# Mutating a minibinder against a LysM domain-containing protein

The target was a LysM peptidoglycan-binding domain-containing protein from Phyllobacteriaceae, or possibly one domain of it. Its binding site spanned two helical stretches, where hydrophobic side chains lay among polar and charged ones.

Target sequence: MRTFIVKSGQTLADIRAELIDGRVSKAQNEATLKRIRDLNPELSAGRIKPGTVVLVPDAPGIKPAATKPAKSDPASMLNSQFEAAIKDTLRQVAADLRSREAERAELAEAFTSDAFKRALKSDQELGGKAELANKAIAEDAAADKALEGALTNMHEAARASIEKLDKLLG

The starting design was an 84-residue helical minibinder: SAMAAQRERLASIDIDEMDLDPDDPEDQRTLFALNMAGTALLAEKNGESPQEALTQFLIPYVRGDLDPAAMKERARELIEALRA

This is the structural model for those sequences.
């Protein structure tokens, strides 16, 4: 498995052309693209920004890495390790955030059920507790949104680090 | 090798001469860069995975568990470890 970093101005079609051998059958192309999308869920959302790290499987139909590996810059050798670690961090934190979002949605759905509405009619304290729980759910969601912003800031900081390291080490 | 040259150059840095202010945003970017490079290069020197070591740094960084002063001390420790 290797990484591919999205360049400025690249579309999904450009990325596919970079990664998938153009000579494979249509069926092979679709199977290979599905494997890439399964590893990189953000590609299905259509959000492709410069610097996005794409995990690339070792599979039939995948082009080999560029014929000239980047070994000319000391900073470029660290860049692939940085991008891989960023991807791992994003994957681990994003999986946790998705699990937490699902838990919040399940609780919110429970508060709109007919069974819950009937219980509210017969239990005055339940209404107060449900209001506090909804507030906590909203606060938890806001904290998770702030963590998403922190992930973006980490990504930008790591990309900027290559320039600073080039000056410090080069 | 290029990795060995990077280790030597990072190990030669005197972080105290850089006069990095943990409250200055530009110096915070420098401290982050030093931590990223030091973490990866020390792991590589020790025969460990740089990606795993960087992830172990990045998770608490993203969660706000590493303030800039802690980042400065961590950078100093990484540089000293690369010298050994």
């Amino acid at each position: 498995m290797r990484t591919f970093i999205v360049k400025s101005g690249q579309t999904l079609a450009d990325i596919r052309a970079e990664l998938i051998d153009g000579r494979v059958s249509k069926a092979q192309n679709e199977a290979t693209l599905k494997r890439i999308r399964d590893l990189n869920p953000e590609l299905s959302a259509g959000r492709i920004k410069p610097g996005t790290v794409v995990l690339v499987p070792d599979a039939p139909g995948i082009k080999p890495a560029a014929t000239k590996p980047a070994k000319s810059d000391p900073a470029s050798m660290l860049n692939s390790q940085f991008e891989a670690a960023i991807k791992d961090t994003l994957r681990q934190v994003a999986a946790d955030l998705r699990s937490r979002e699902a838990e919040r949605a399940e609780l919110a759905e429970a508060f709109t059920s007919d069974a819950f509405k009937r219980a509210l009619k017969s239990d005055q304290e339940l209404g107060g507790k449900a209001e506090l729980a909804n507030k906590a759910i909203a606060e938890d969601a806001a904290a998770d949104k702030a963590l998403e912003g922190a992930l973006t800031n980490m990504h930008e900081a790591a990309r900027a680090s290559i320039e600073k390291l080039d000056k410090l080490l080069g | 090798s290029a990795m060995a040259a990077q280790r030597e150059r990072l190990a030669s840095i005197d972080i105290d001469e850089m006069d990095l202010d943990p409250d200055d945003p530009e110096d915070q970017r420098t401290l982050f860069a030093l931590n990223m490079a030091g973490t990866a290069l020390l792991a590589e020197k020790n025969g460990e995975s740089p990606q795993e070591a960087l992830t172990q740094f990045l998770i608490p960084y993203v969660r706000g568990d590493l303030d800039p002063a802690a980042m400065k001390e961590r950078a100093r420790e990484l540089i000293e470890a690369l010298r050994a």

Binder helix 1 met target Pro74, Leu78 and Leu169. Helix 2 ran along target Ala157 to Leu168 and reached Phe82, while helix 3 covered target Gln81 to Asp96 and Leu147 to Met154.

All structures were computed, and effects on binding were inferred from those models rather than measured. Each mutant was made from the best binder so far, called the parent sequence. Residues below belong to the binder unless identified as the target's.

Mutant 1. Ile13Trp/Arg63Asn changed a loop isoleucine that grazed target Leu169 and a helix 3 arginine salt-bridged to target Asp96. The pair was predicted to be neutral and was not kept. Trp13 lay against target Leu168 and Leu169, while Asn63 only brushed target Leu147. Added hydrophobic contact may have offset the lost bridge.

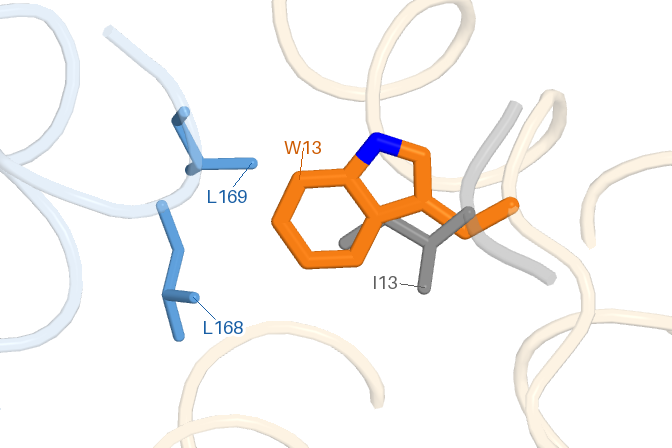
Ile13Trp beside target Leu168 and Leu169, with the old side chain gray, the new one orange and target residues blue. Throughout, dashed lines are the polar contacts of just the one model drawn; the text follows the consensus of the predictions, so the two can differ.

Mutant 2. Phe32Arg/Ala37Glu/Ala40Asp altered helix 2, where Phe32 rested on target Ala157 and Ala158, Ala37 met target Leu165, and Ala40 skimmed target Leu78 and Phe82. It ranked far worse. No reliable binding arrangement emerged, probably because burying three charges against a nonpolar surface is costly.

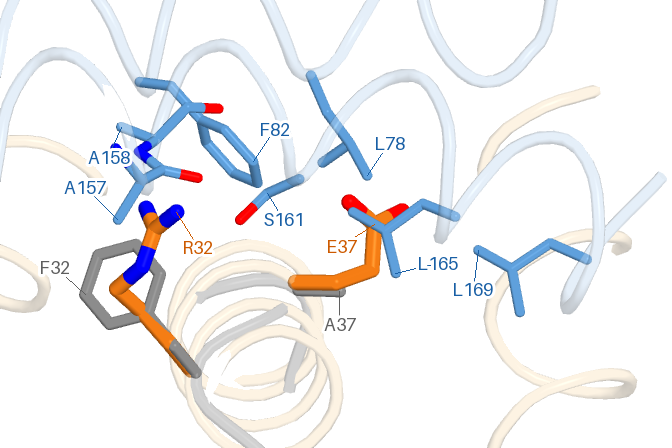
Phe32Arg/Ala37Glu overlaid on the parent's pose, near target Ala157, Ala158 and Leu165.

Mutant 3. Ala2Ser/Phe32Gly/Pro50Leu replaced residues touching target Met77, the Ala157 and Ala158 pair, and Gln81, respectively. The modelled interface deteriorated sharply, and the binder could not be placed with confidence. Glycine removes the aromatic ring and tends to loosen helices, making it a plausible but unproven cause.

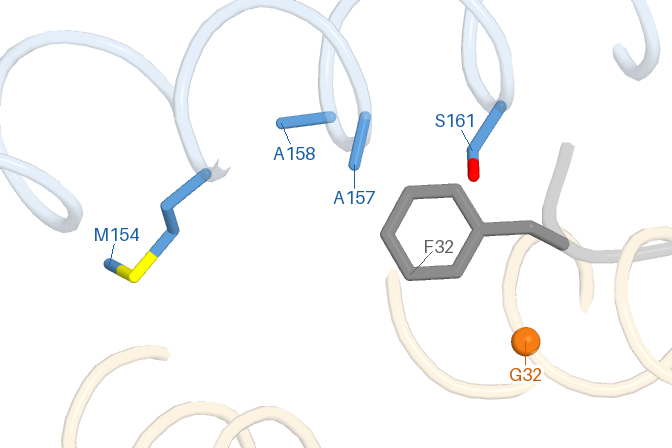
Phe32Gly with target Met154, Ala157, Ala158 and Ser161.

Mutant 4. Arg29Lys/Ile59Thr changed a helix 2 arginine lying against target Lys164 and a helix 3 isoleucine grazing target Thr89 and Gln92. It ranked worse. Lys29 touched target Ala160 and Lys164, but Thr30 lost its hydrogen bond to that lysine and Leu58 left target Met154. Other contacts formed, so the cause remained unclear.

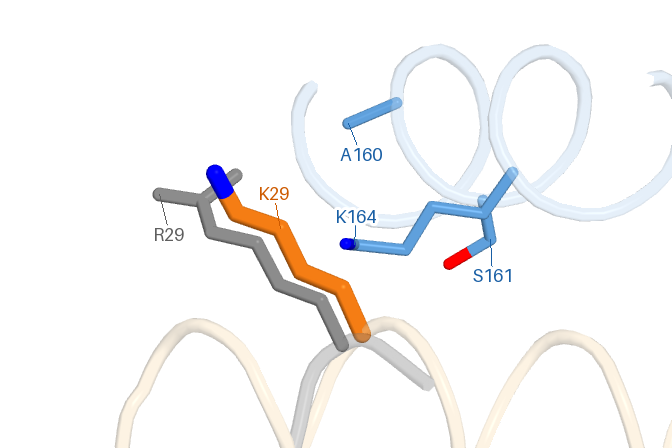
Arg29Lys with target Ala160, Ser161 and Lys164.

Mutant 5. In Ala2Pro/Gln51Arg/Ile59Leu, the original N-terminal alanine touched target Met77, the helix 3 glutamine met target Ala84, and the isoleucine brushed target Thr89 and Gln92. The modelled interface improved, and this became the parent sequence. Pro2 kept the alanine's contact. Arg51 added a salt bridge to target Asp88 and a backbone hydrogen bond to target Gln81, while Leu59 settled against target Thr89 and Gln92. Charge pairing and closer packing may both have helped.

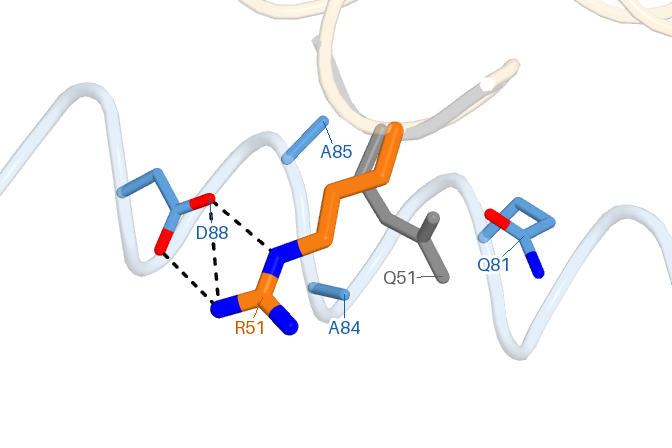
Gln51Arg with target Gln81, Ala84, Ala85 and Asp88.

Mutant 6. Glu26Asp/Leu34Gln/Arg63Val involved, in order, a salt bridge to target Lys164, packing against target Leu168 and the bridge to target Asp96. It was predicted to be strongly deleterious. Asp26 kept its bridge, but Gln34 hardly reached target Leu168, and Val63 traded the ion pair for contact with target Leu147. Together, these losses probably outweighed the gain.

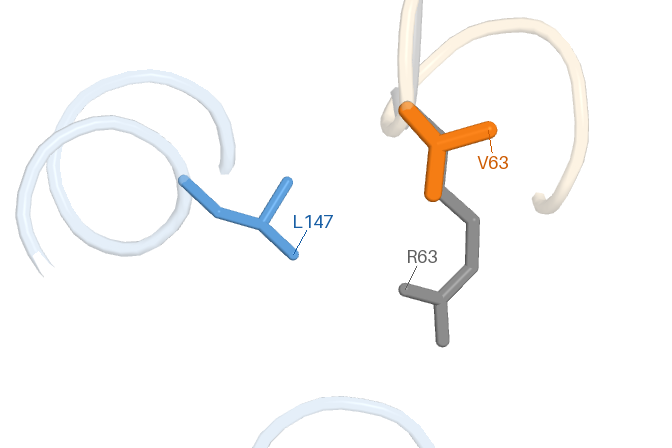
Arg63Val near target Leu147, with the parent overlaid on the mutant's pose.

Mutant 7. Met36Arg/Leu54Gln/Thr55Asn changed two residues that met target Phe82 from helices 2 and 3, plus a threonine loosely touching target Ala85, Asp88, Thr89 and Gln92. It ranked far worse. The binder shifted, Arg36 hydrogen-bonded to target Asn79 and Ser161, and Gln54 lacked the leucine's contacts with target Gln81 and Ala85. Polar groups likely suited the target's aromatic ring poorly.

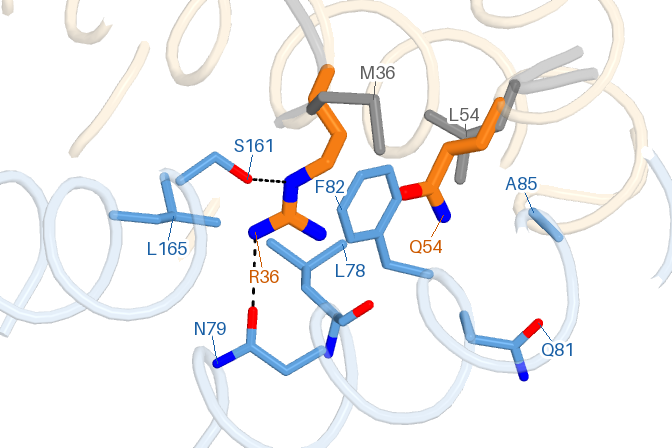
Met36Arg/Leu54Gln near target Asn79, Phe82 and Ser161, with the parent overlaid on the mutant's pose.

Mutant 8. Ala33Ser/Ala40Val/Val62Pro replaced an alanine against target Ser161 and Leu165, another skimming target Leu78 and Phe82, and a valine against target Leu147, Leu151 and Met154. The modelled interface deteriorated greatly, leaving no trustworthy pose. Proline cannot donate a backbone hydrogen bond and may have distorted helix 3, though crowding at either alanine site was also possible.

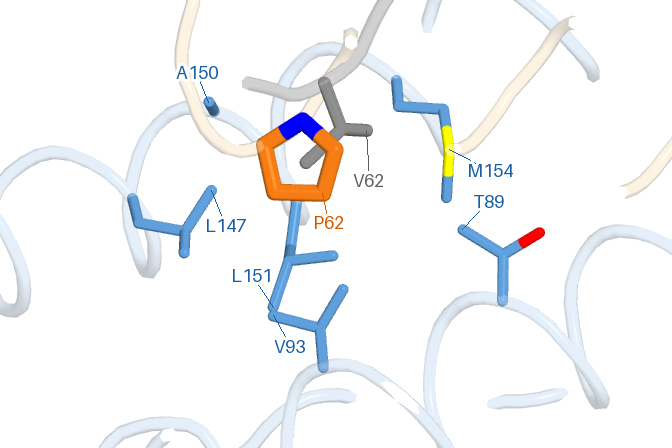
Val62Pro overlaid on the parent's pose, near target Leu147, Leu151 and Met154.

Mutant 9. Leu54Val/Thr55Asn revisited the helix 3 leucine on target Gln81, Phe82 and Ala85 and its loosely engaged neighbour. Predicted to be beneficial, it became the parent sequence. Val54 retained target Phe82 and Ala85, Asn55 hydrogen-bonded to target Thr89 and Gln92, and Ala40 closed onto target Phe82. A smaller, still nonpolar residue may have allowed a snugger fit. Asn55 had also appeared in mutant 7 without those bonds, so its value apparently depended on its surroundings.

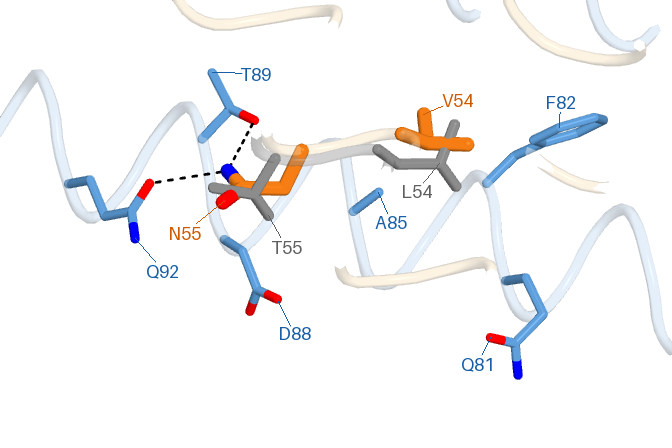
Leu54Val/Thr55Asn with target Phe82, Ala85, Thr89 and Gln92.

Mutant 10. Gln6Arg/Leu41Val/Arg63Lys changed residues of helices 1 and 2 that touched target Leu78, and the partner of target Asp96. It ranked far worse. Arg6 lay on target Ala75 and Leu169, Val41 made no lasting contact, and Lys63 formed no bridge despite its charge. The latter two may have lacked the reach.

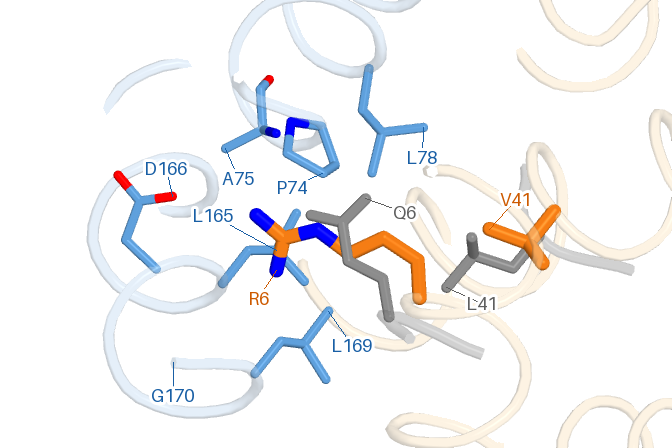
Gln6Arg/Leu41Val with target Ala75, Leu78 and Leu169.

Mutant 11. Met36Val/Leu58Met altered a methionine spanning target Phe82 and Ala158 and a leucine nestled among target Ala85, Ile86, Thr89 and Met154. The pair was predicted to be highly deleterious. With no dependable pose, contacts offered no explanation, but both central positions may be sensitive to shape as well as hydrophobicity.

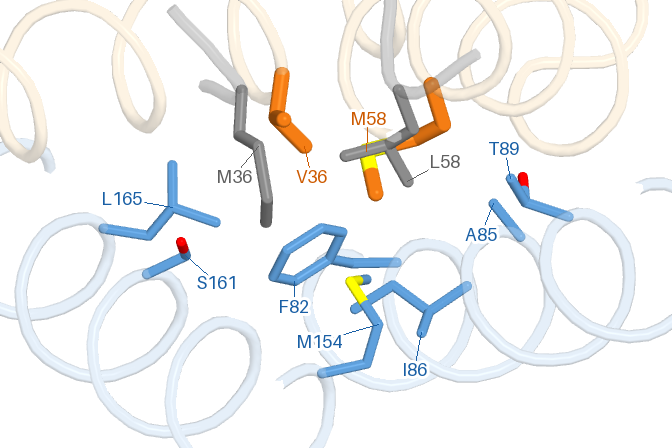
Met36Val/Leu58Met with target Phe82, Ile86 and Met154.

Mutant 12. Met3Phe/Ala33Gly changed a loop methionine on target Met77 and Leu78 and the helix 2 alanine on target Ser161 and Leu165. It ranked about the same, so the parent sequence stayed. Phe3 additionally reached target Pro74, whereas Gly33 kept only faint contacts. Gain and loss may have cancelled.

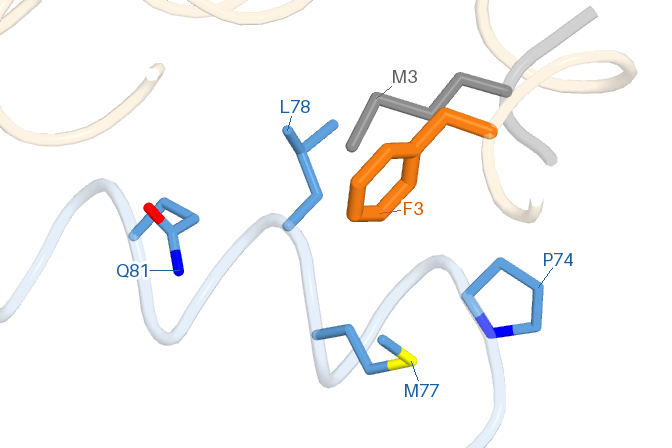
Met3Phe with target Pro74, Met77, Leu78 and Gln81.

Mutant 13. Phe32Met/Leu34Lys/Leu41Val replaced the ring covering target Ala157, Ala158 and Ser161, a leucine grazing target Leu168 and another against target Leu78. The modelled interface deteriorated severely, and the binder's placement became uncertain. Thinning the hydrophobic face of helix 2 in three places was a likely reason.

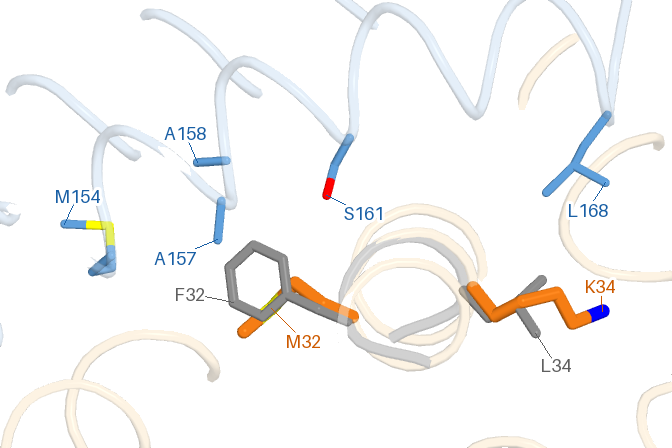
Phe32Met/Leu34Lys overlaid on the parent's pose, near target Ala157, Ala158 and Leu168.

Mutant 14. Gln6Leu/Ala33Gly/Asn55Thr involved the glutamine on target Leu78, the alanine on target Ser161 and Leu165, and the asparagine bonded to target Thr89 and Gln92. It ranked worse. Leu6 added target Pro74, Gly33 made little contact, and Thr55 bonded instead to the backbone of target Ala85. Since mutant 12 tolerated Gly33, losing the asparagine's bonds was a reasonable suspect.

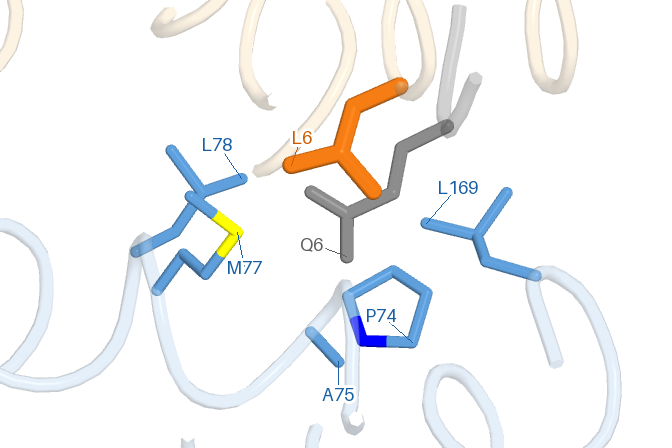
Gln6Leu with target Pro74, Leu78 and Leu169.

Mutant 15. Arg29Gln/Ala33Gly changed an arginine that by now only brushed target Ser161 and Lys164, and the same alanine on target Ser161 and Leu165. It was predicted to be neutral and was not carried forward. Gln29 lay against target Ala160 and Lys164 and made a backbone hydrogen bond to target Ser161, perhaps compensating for the missing methyl group.

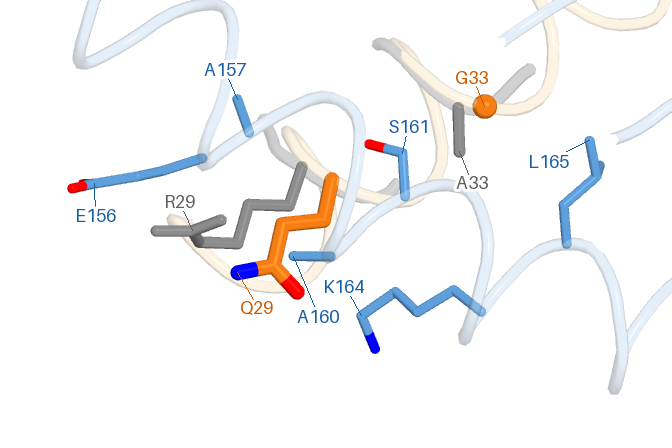
Arg29Gln/Ala33Gly with target Ala160, Ser161, Lys164 and Leu165.

Mutant 16. Gln6Met/Ala33Asp/Ala37Glu replaced the glutamine on target Leu78 and both alanines facing target Leu165. The modelled interface deteriorated. The binder adopted a different pose, with Met6 on target Leu165, Asp33 hydrogen-bonded to target Ser161 and Glu37 lacking a stable partner. The rearrangement may have avoided burying carboxylates against leucine.

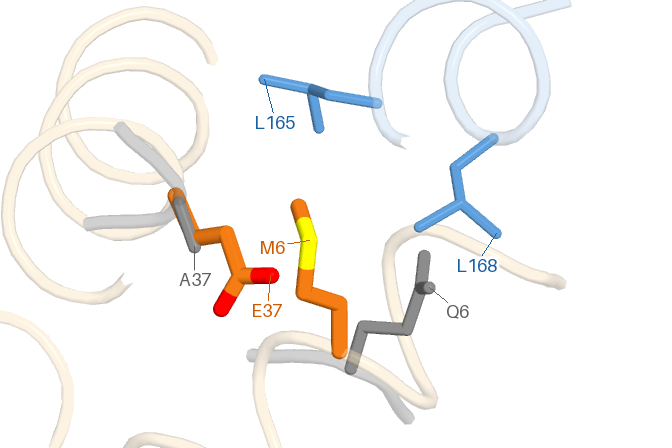
Gln6Met/Ala37Glu near target Leu165 and Leu168, with the parent overlaid on the mutant's pose.

Mutant 17. Met18Leu/Leu58Met/Tyr61Ile altered a loop residue skimming target Leu168 and two helix 3 residues sharing target Met154. It ranked far worse. Neither Leu18 nor Ile61 held a contact, and Met58 kept the leucine's partners except target Ala85. Losing the tyrosine ring may have mattered, although Leu58Met was also present in mutant 11.

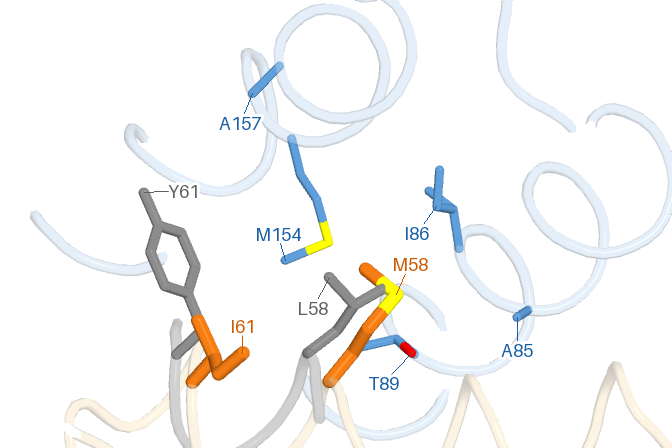
Leu58Met/Tyr61Ile with target Ala85, Ile86, Thr89 and Met154.

Mutant 18. Thr39Ile/Arg51Gln changed a helix 2 threonine with no regular target partner and the arginine bridged to target Asp88. It was predicted to be strongly deleterious. Gln51 made a hydrogen bond in place of the bridge, while Ile39 and Phe57 touched target Val53, outside the usual site. Either the lost charge or this additional contact could have been responsible.

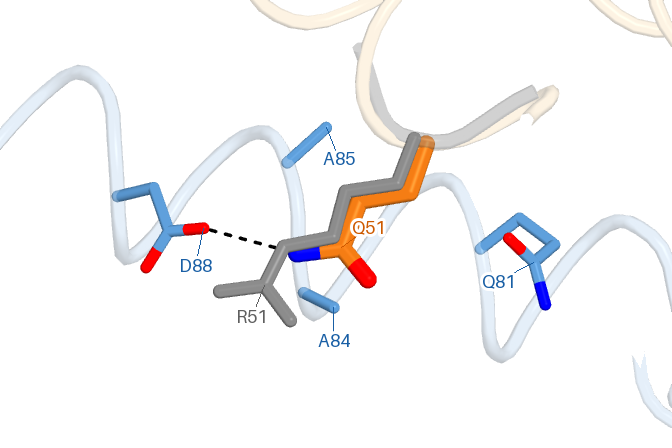
Arg51Gln near target Gln81, Ala84 and Asp88, with the parent overlaid on the mutant's pose.

The best design overall was mutant 9, which carried Ala2Pro/Gln51Arg/Leu54Val/Thr55Asn/Ile59Leu and ranked better than the start.

Final sequence: SPMAAQRERLASIDIDEMDLDPDDPEDQRTLFALNMAGTALLAEKNGESPREAVNQFLLPYVRGDLDPAAMKERARELIEALRA

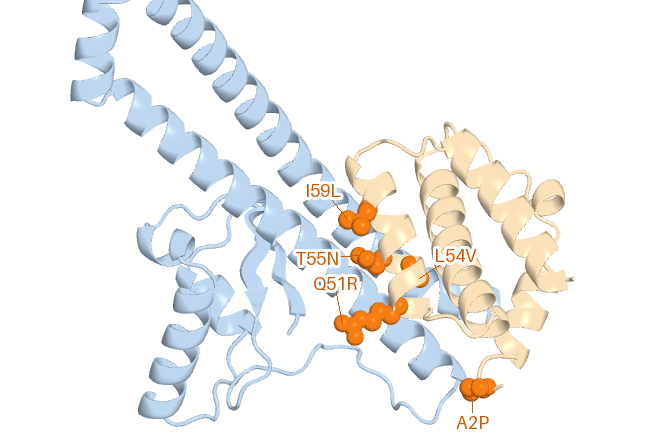
The final complex, with the target pale blue, the binder pale orange and side chains differing from the start as orange spheres.

For this target, the predictions favored a closely fitted nonpolar centre: Met36, Ala40 and Val54 around target Phe82, and Leu58, Tyr61 and Val62 around target Met154. They also favored aromatic Phe32 over target Ala157 and Ala158, Leu41 reaching target Leu78, and small, uncharged residues at binder positions 33 and 37 opposite target Leu165.

Along helix 3, the preferred polar partners were Arg51 for target Asp88, Asn55 for target Thr89 and Gln92, and Arg63 for target Asp96, although one neutral mutant lacked that last bridge. The predictions disfavored combinations that put charge in the centre, trimmed large hydrophobic contacts at binder positions 32, 36, 41 or 61, or placed proline at 62. Because mutations always came in groups, each single-position preference remained an inference.